The target is a DinB family protein from Bacteroidota.

Target sequence: MTKNHFLSLYQYNTWANNTILNHLKQLPEGIIRSQVKSVFPSIFDTLMHVYIIDQGWYSVLTKAYRSDDYQTIKTTVDRLVSEVKDLELGDFTKKQQNLAINLETFIAGNDMGYMDTFSGVQMTYGDVVTHMVNHGTYHRGNVTAMLHQLGEKGVPTDYGVYLYYTSRQ

Starting minibinder sequence: MDFDAAFDAVMNARSEEQFLDRLLDIVHEALKAMGKPEEGRTYVLMLLDMPPEEMERQLAELVEAGKRGRRRRARRTGES

In silico complex, binder last:
């Protein structure tokens, strides 16, 4: 039976997120909300950005939206922000893990070759999944840079590191 | 909406909440001016997934397209 390549790819993303979140939990709480000069004003703002975007893509993949209603989009974004902006890291981690479960369930249960049109661009479900993993990887790099600015160490989340660890389970 | 002022406001947002709110508004108004209001959700997601320099460039292009759409509508209205 052929492995679901996109499920394996998203499972990497889940591992990488858990790895960096577990690292952050070992740091003083104030570190993740400390102001830095970067793309986003803090580590937590970066984490929230990625979470909100992944929720957005999940709603697109599952067709759980009314695509032409600006007020529904705005209300949804405002709700997601209000749900997470003041969370402690442990509770944010639970939100992130629940979303990861939902995305892995979708990827496992659907044809990743299914093609649809998103804002005039033809993309497969696999393209969307690949994009979400790339987006997560990009911003984990930003988090690592912010940690260095704050005098803290990063943690390895490279795809090759993941493959090495999973080959030794 | 003054598209140039709105673009500057997006680029100078001081929080993720303020940034998202301003981005949603400008994308909605630009797409509406282009006659494509139904494309807003996916367009916003695509912009938000871009590196900052690429997002800025793409948003600037969308703003210019919105200005062109607004000018076309103004000419047709002024001719009637």

All structures, and all verdicts on whether binding rises, falls or holds, are computed rather than measured.

The starting binder has no reliably modelled position on the target, so D49, in its third helix, has no contacts to assign. What does D49S do?

It is predicted to boost binding, and this variant becomes the current lead. S49 hydrogen-bonds to target H131 and rests against both H131 and H135. A small, neutral side chain probably fits beside these histidines more easily than a carboxylate, which is costly to shield from water.

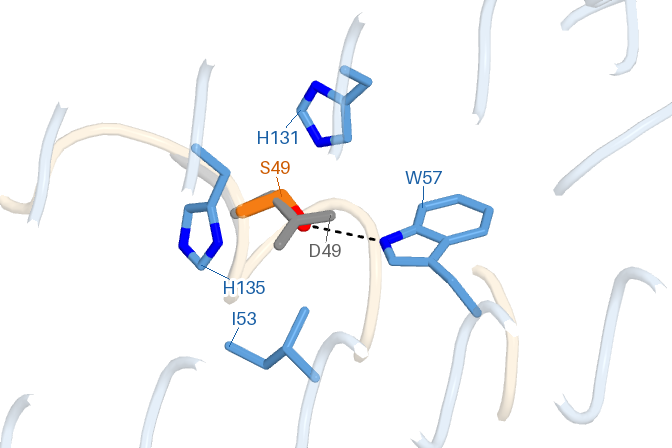
Binder substitution D49S is shown with the old side chain gray, the new one orange, and target I53, W57, H131 and H135 blue. In every panel, a dashed line is a polar contact in that particular model; the text goes by what most predictions agree on, which may be fewer bonds.

Next door, binder L48 lies against target H49 and I53, while its backbone hydrogen-bonds to H49 and H135. How does L48V fare?

Predicted binding is essentially unchanged, so the current lead stays. V48 keeps the I53 contact and the backbone bond to H49, suggesting that leucine's extra reach brings little net benefit.

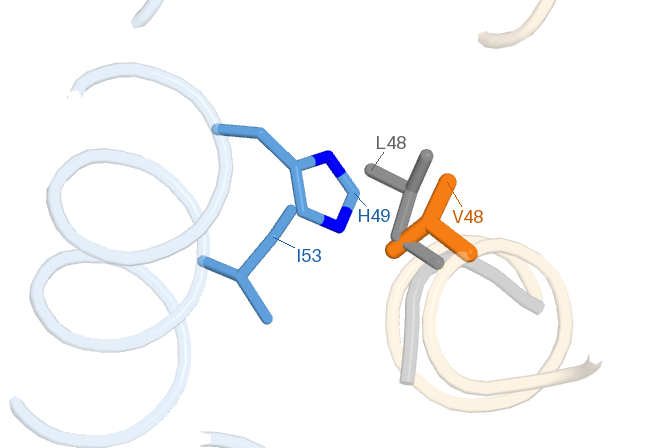
Binder substitution L48V is shown beside target H49 and I53.

E17, in the binder's second helix, touches target V81 and forms a salt bridge with K85, while binder loop residue P51 meets target Y138. What follows from E17V with P51W?

The variant is predicted to bind more weakly and is set aside. It can no longer be placed reliably on the target. Losing the charge pair or replacing a rigid proline with a bulky ring could each be responsible.

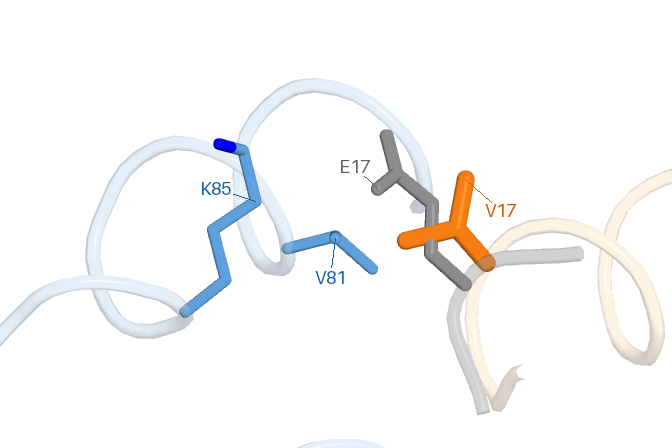
Binder substitution E17V is shown with target V81 and K85.

R41, in the binder's third helix, contacts target V60, Y65 and I73, hydrogen-bonds to the S67 backbone and pairs with the charge of D68. What is the effect of R41T?

The predicted effect is neutral, and the current lead keeps R41. T41 retains only the Y65 contact, so arginine's polar interactions may barely repay the cost of immobilizing and desolvating a long, charged side chain.

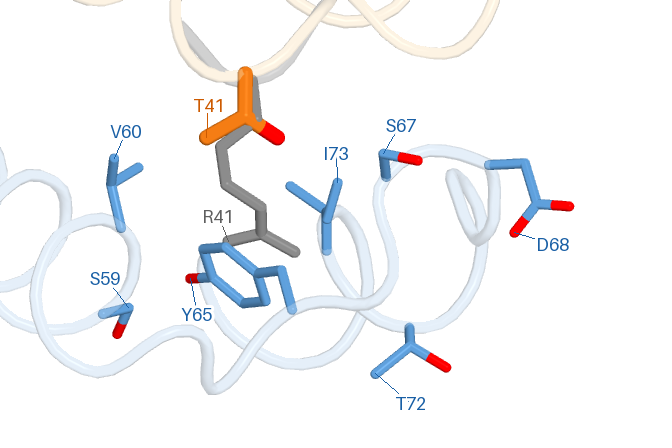
Binder substitution R41T appears among target residues including V60, Y65, S67, D68 and I73.

Binder P52, in the fourth helix, sits against target V39. What happens when P52A is combined with L48V, at the leucine touching target H49 and I53?

Predicted binding holds about level, and neither substitution is kept. V48 still touches I53, while A52 has no lasting partner. The proline's contact with V39 therefore seems dispensable.

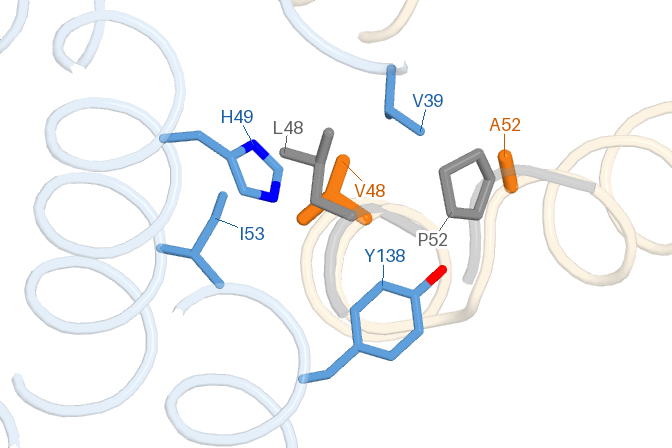
Binder substitutions L48V and P52A are shown with target V39, H49, I53 and Y138.

S15 lies in a binder loop and makes no consistent contact with the target. How does S15W affect binding?

It is predicted to diminish binding sharply and is dropped. No dependable arrangement of the complex emerges, so contacts cannot explain the loss. One possibility is that there is too little room here for tryptophan.

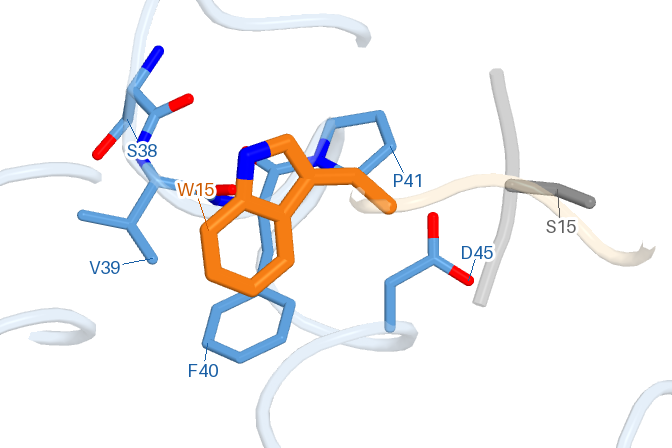
The S15W variant is overlaid on the earlier design's pose, near target S38, V39, F40, P41 and D45.

Binder R41 lies across target V60, Y65 and I73, with polar links to S67 and D68. In the same helix, binder Y43 bonds to target S119 through its backbone. What comes of R41L with Y43T?

This variant is predicted to bind far more tightly and becomes the current lead. L41 keeps the three nonpolar contacts without carrying a charge, and T43 adds a side-chain hydrogen bond to S119. Binder E38 now reaches target S67, and binder M46 meets target F118 and S119. Both a better hydrophobic match and the new bond may help, but their shares cannot be separated.

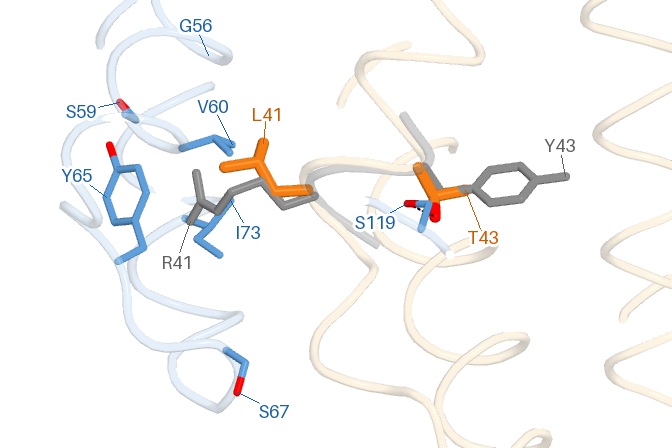
Binder substitutions R41L and Y43T appear with target residues including V60, Y65, I73 and S119.

D21, in the binder's second helix, forms a salt bridge with target K74 but also lies near the negative D78. Binder L41 touches target V60, Y65 and I73. How do D21S and L41F perform together?

The predicted effect is positive, and both pass into the current lead. S21 hydrogen-bonds to K74, and F41 adds target G56 to leucine's contacts. Serine may relieve charge repulsion while the ring fills the hydrophobic patch more fully, although neither is tested alone.

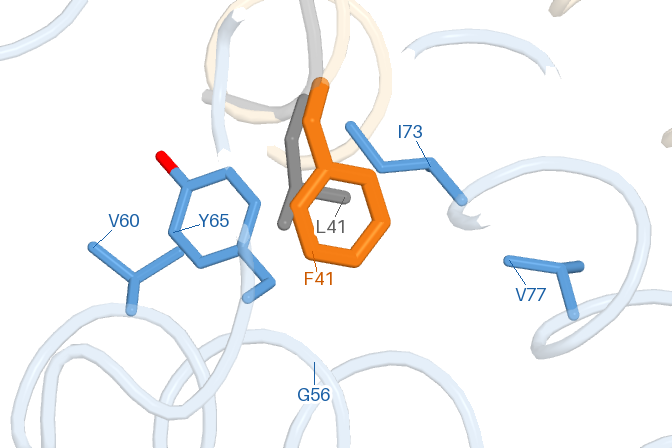
Binder substitution L41F is shown with target G56, V60, Y65, I73 and V77.

Binder H28, in the second helix, leans against target Y70. What does H28E do?

Predicted binding falls steeply, so H28 stays. E28 still touches Y70, and the backbones of binder P37 and G40 gain bonds to it, but binder D25 loses its own bonds to that tyrosine. Glutamate may be a poor replacement for ring packing, and it may also repel the nearby D25.

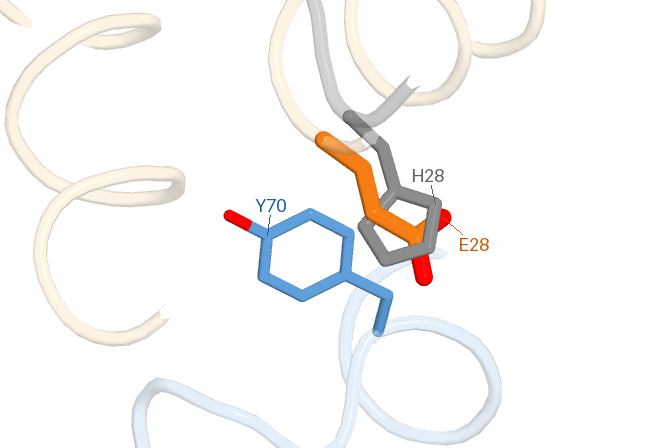
Binder substitution H28E is shown next to target Y70.

One helical turn away, binder D25 hydrogen-bonds to target Y70 through both backbone and side chain, and forms a salt bridge with K74. How does D25E compare?

It is predicted to bind more weakly and is not adopted. E25 only grazes Y70, the salt bridge disappears, and binder L24 loses touch with K74. Since the charge is the same, the extra methylene probably puts the carboxylate out of position.

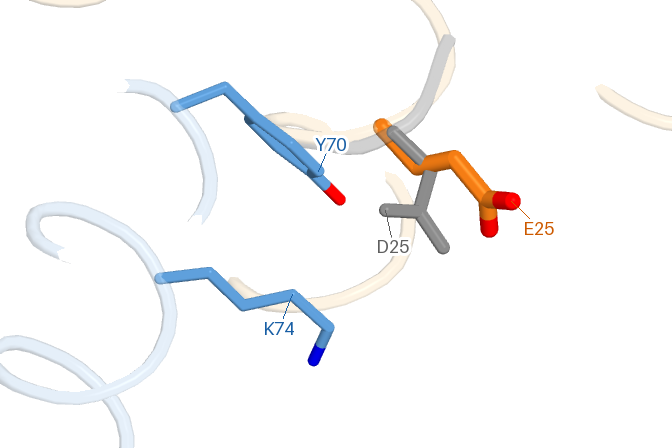
Binder substitution D25E appears with target Y70 and K74.

E38, in the binder's third helix, rests on target S67. What is the result of E38H?

The predicted effect is negative, and E38 remains. H38 touches both S67 and D68 of the target, and binder T42 gains a bond to the target S119 backbone. These added contacts do not explain the decline.

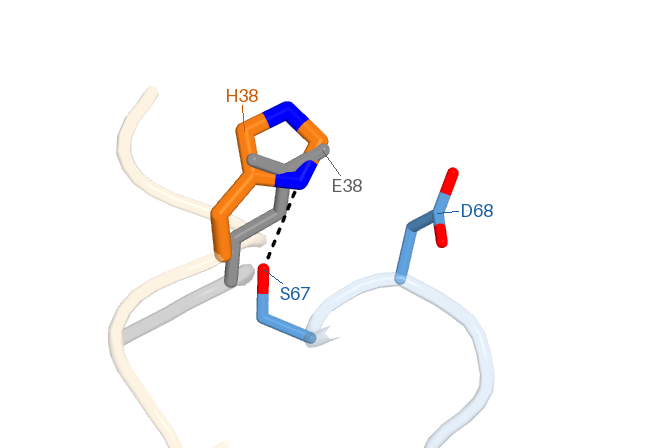
Binder substitution E38H is shown beside target S67 and D68.

In the current lead, binder L48 touches target I53 and bonds through its backbone to H49. What happens with L48A?

The substitution is predicted to boost binding and joins the current lead. A48 keeps the backbone bond but gives up I53. Binder E16 now touches and hydrogen-bonds to target H49, and binder F41 reaches target V77, though some contacts elsewhere lapse. Alanine may free space around H49 in a way that the branched valine, neutral in an earlier lead, does not.

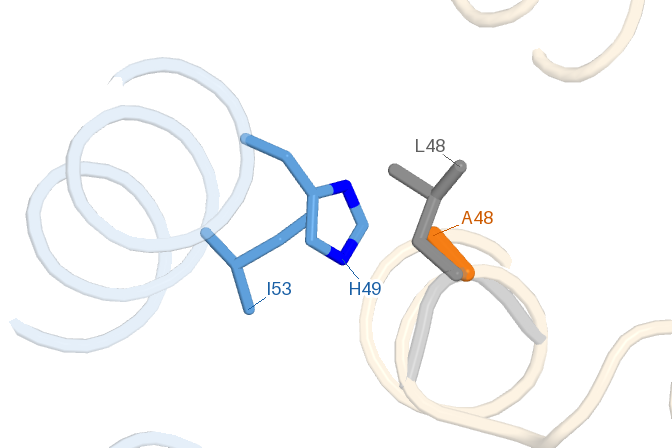
Binder substitution L48A is shown with target H49 and I53.

Binder L24, in the second helix, contacts target V77. How does L24Y fare?

The variant is predicted to bind more weakly, leaving the current lead in place. Y24 trades V77 for target Y70, I73 and K74, and binder D25 loses its backbone bond to Y70. The larger ring may nudge this helix out of its preferred seat.

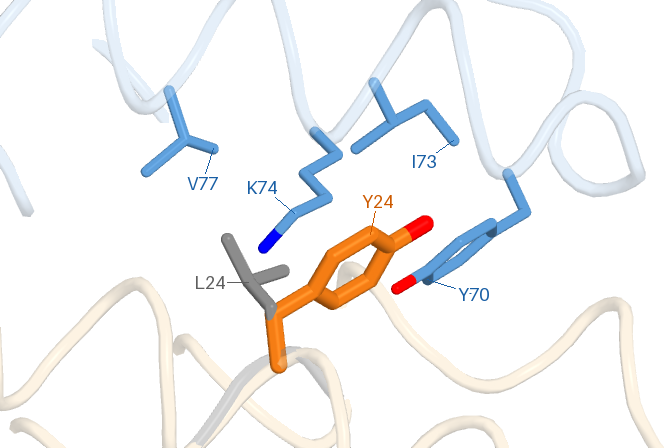
Binder substitution L24Y appears among target Y70, I73, K74 and V77.

What about L24V, which shortens that same binder leucine beside target V77?

It is predicted to diminish binding, so L24 is retained. V24 touches target Y70, I73, K74 and V77, yet binder D25 again loses its backbone bond to Y70, and binder E38 and F41 lose target S67 and V77, respectively. With both a larger and a smaller residue disfavored, leucine seems to set a suitable spacing between the helices.

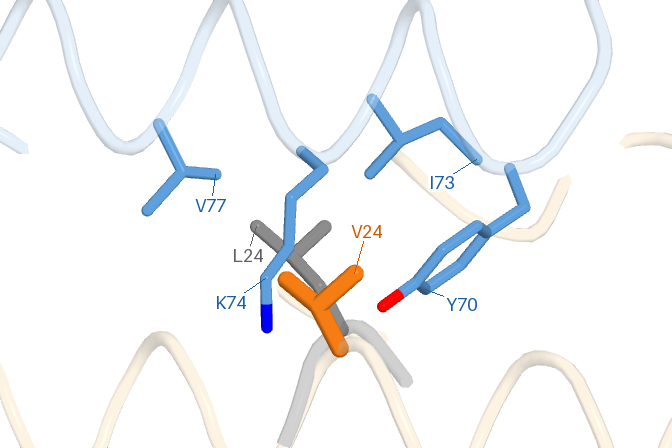
Binder substitution L24V is shown with target Y70, I73, K74 and V77.

Binder S49 hydrogen-bonds to target H131 and lies against H135. What does S49A change?

Predicted binding is about the same, and the current lead keeps serine. A49 touches H135 but cannot make the side-chain bond. The earlier benefit of D49S thus probably owes more to removing aspartate than to adding a hydroxyl.

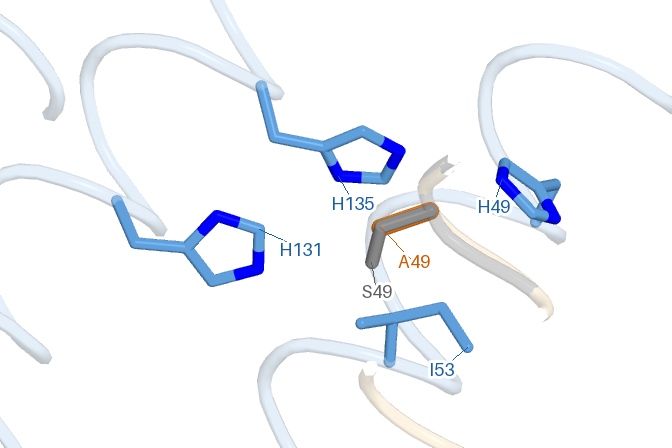
Binder substitution S49A appears with target H49, I53, H131 and H135.

L45, in the binder's third helix, nestles against target I53, G56 and W57, while binder E38 touches target S67. What is the effect of E38H with L45F?

The predicted effect is strongly negative, and the pair is discarded. F45 contacts target I52, I53, G56 and V77 but not W57, and H38 makes a backbone bond to S67. Binder D25 and T42 lose hydrogen bonding to the target. E38H alone costs less in an earlier lead, so crowding by phenylalanine may add to the damage, though L45F is not tested by itself.

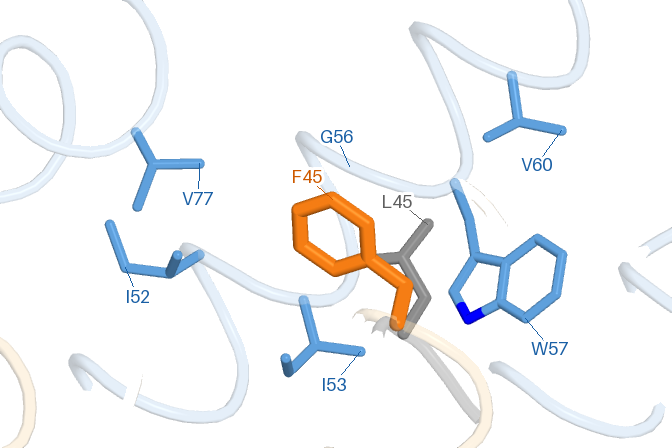
Binder substitution L45F is shown among target I52, I53, G56, W57, V60 and V77.

How does the binder respond to E38F, which places a nonpolar ring where glutamate meets target S67?

It is predicted to bind more weakly, and the current lead stands. F38 bonds to S67 through its backbone and touches target D68, while binder D25 loses its backbone bond to target Y70. As histidine is also disfavored, this position may suit a flexible, charged side chain better than a ring.

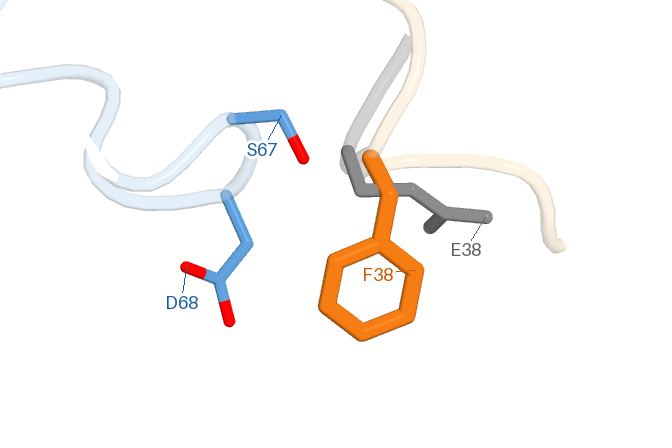
Binder substitution E38F is shown beside target S67 and D68.

The best design overall carries D21S, R41F, Y43T, L48A and D49S, and is predicted to bind far more tightly than the start, with a confidently modelled interface.

Its sequence is: MDFDAAFDAVMNARSEEQFLSRLLDIVHEALKAMGKPEEGFTTVLMLASMPPEEMERQLAELVEAGKRGRRRRARRTGES

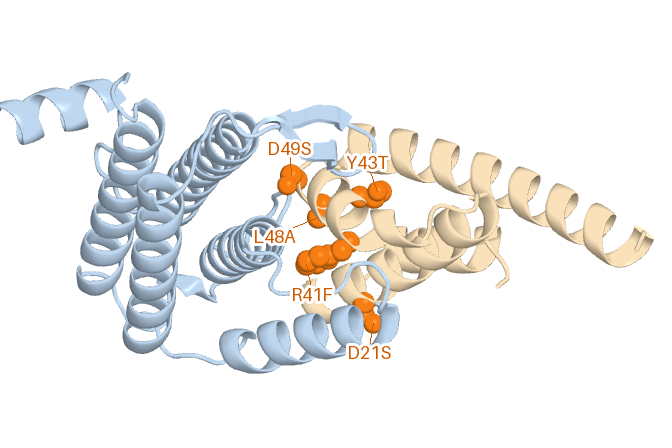
The whole final complex shows the target in pale blue, the binder in pale orange, and side chains that differ from the start as orange spheres.

The predictions favor a binder whose second and third helices present a hydrophobic center. Position 41 suits a large nonpolar side chain, with phenylalanine covering target G56, V60, Y65, I73 and V77. Leucine is favored at position 24 against target V77, and probably at 45 against target I53, G56 and W57.

Around that center, the predictions favor binder H28 against target Y70, the short carboxylate of binder D25 linking target Y70 and K74, and glutamate at 38 beside target S67. Small hydroxyl residues at binder 21 and 43 bond to target K74 and S119, and binder E17 pairs with target K85, although all three positions are tested only in combination. Near the target's histidines, small neutral residues do best: alanine at binder 48, and serine or alanine at 49.

In the binder, the predictions argue against aspartate at 49, tryptophan at 15, glutamate at 25 or 28, tyrosine or valine at 24, rings at 38 and possibly 45, and E17V combined with P51W. Fit in size and charge appears to matter more than touching additional target residues.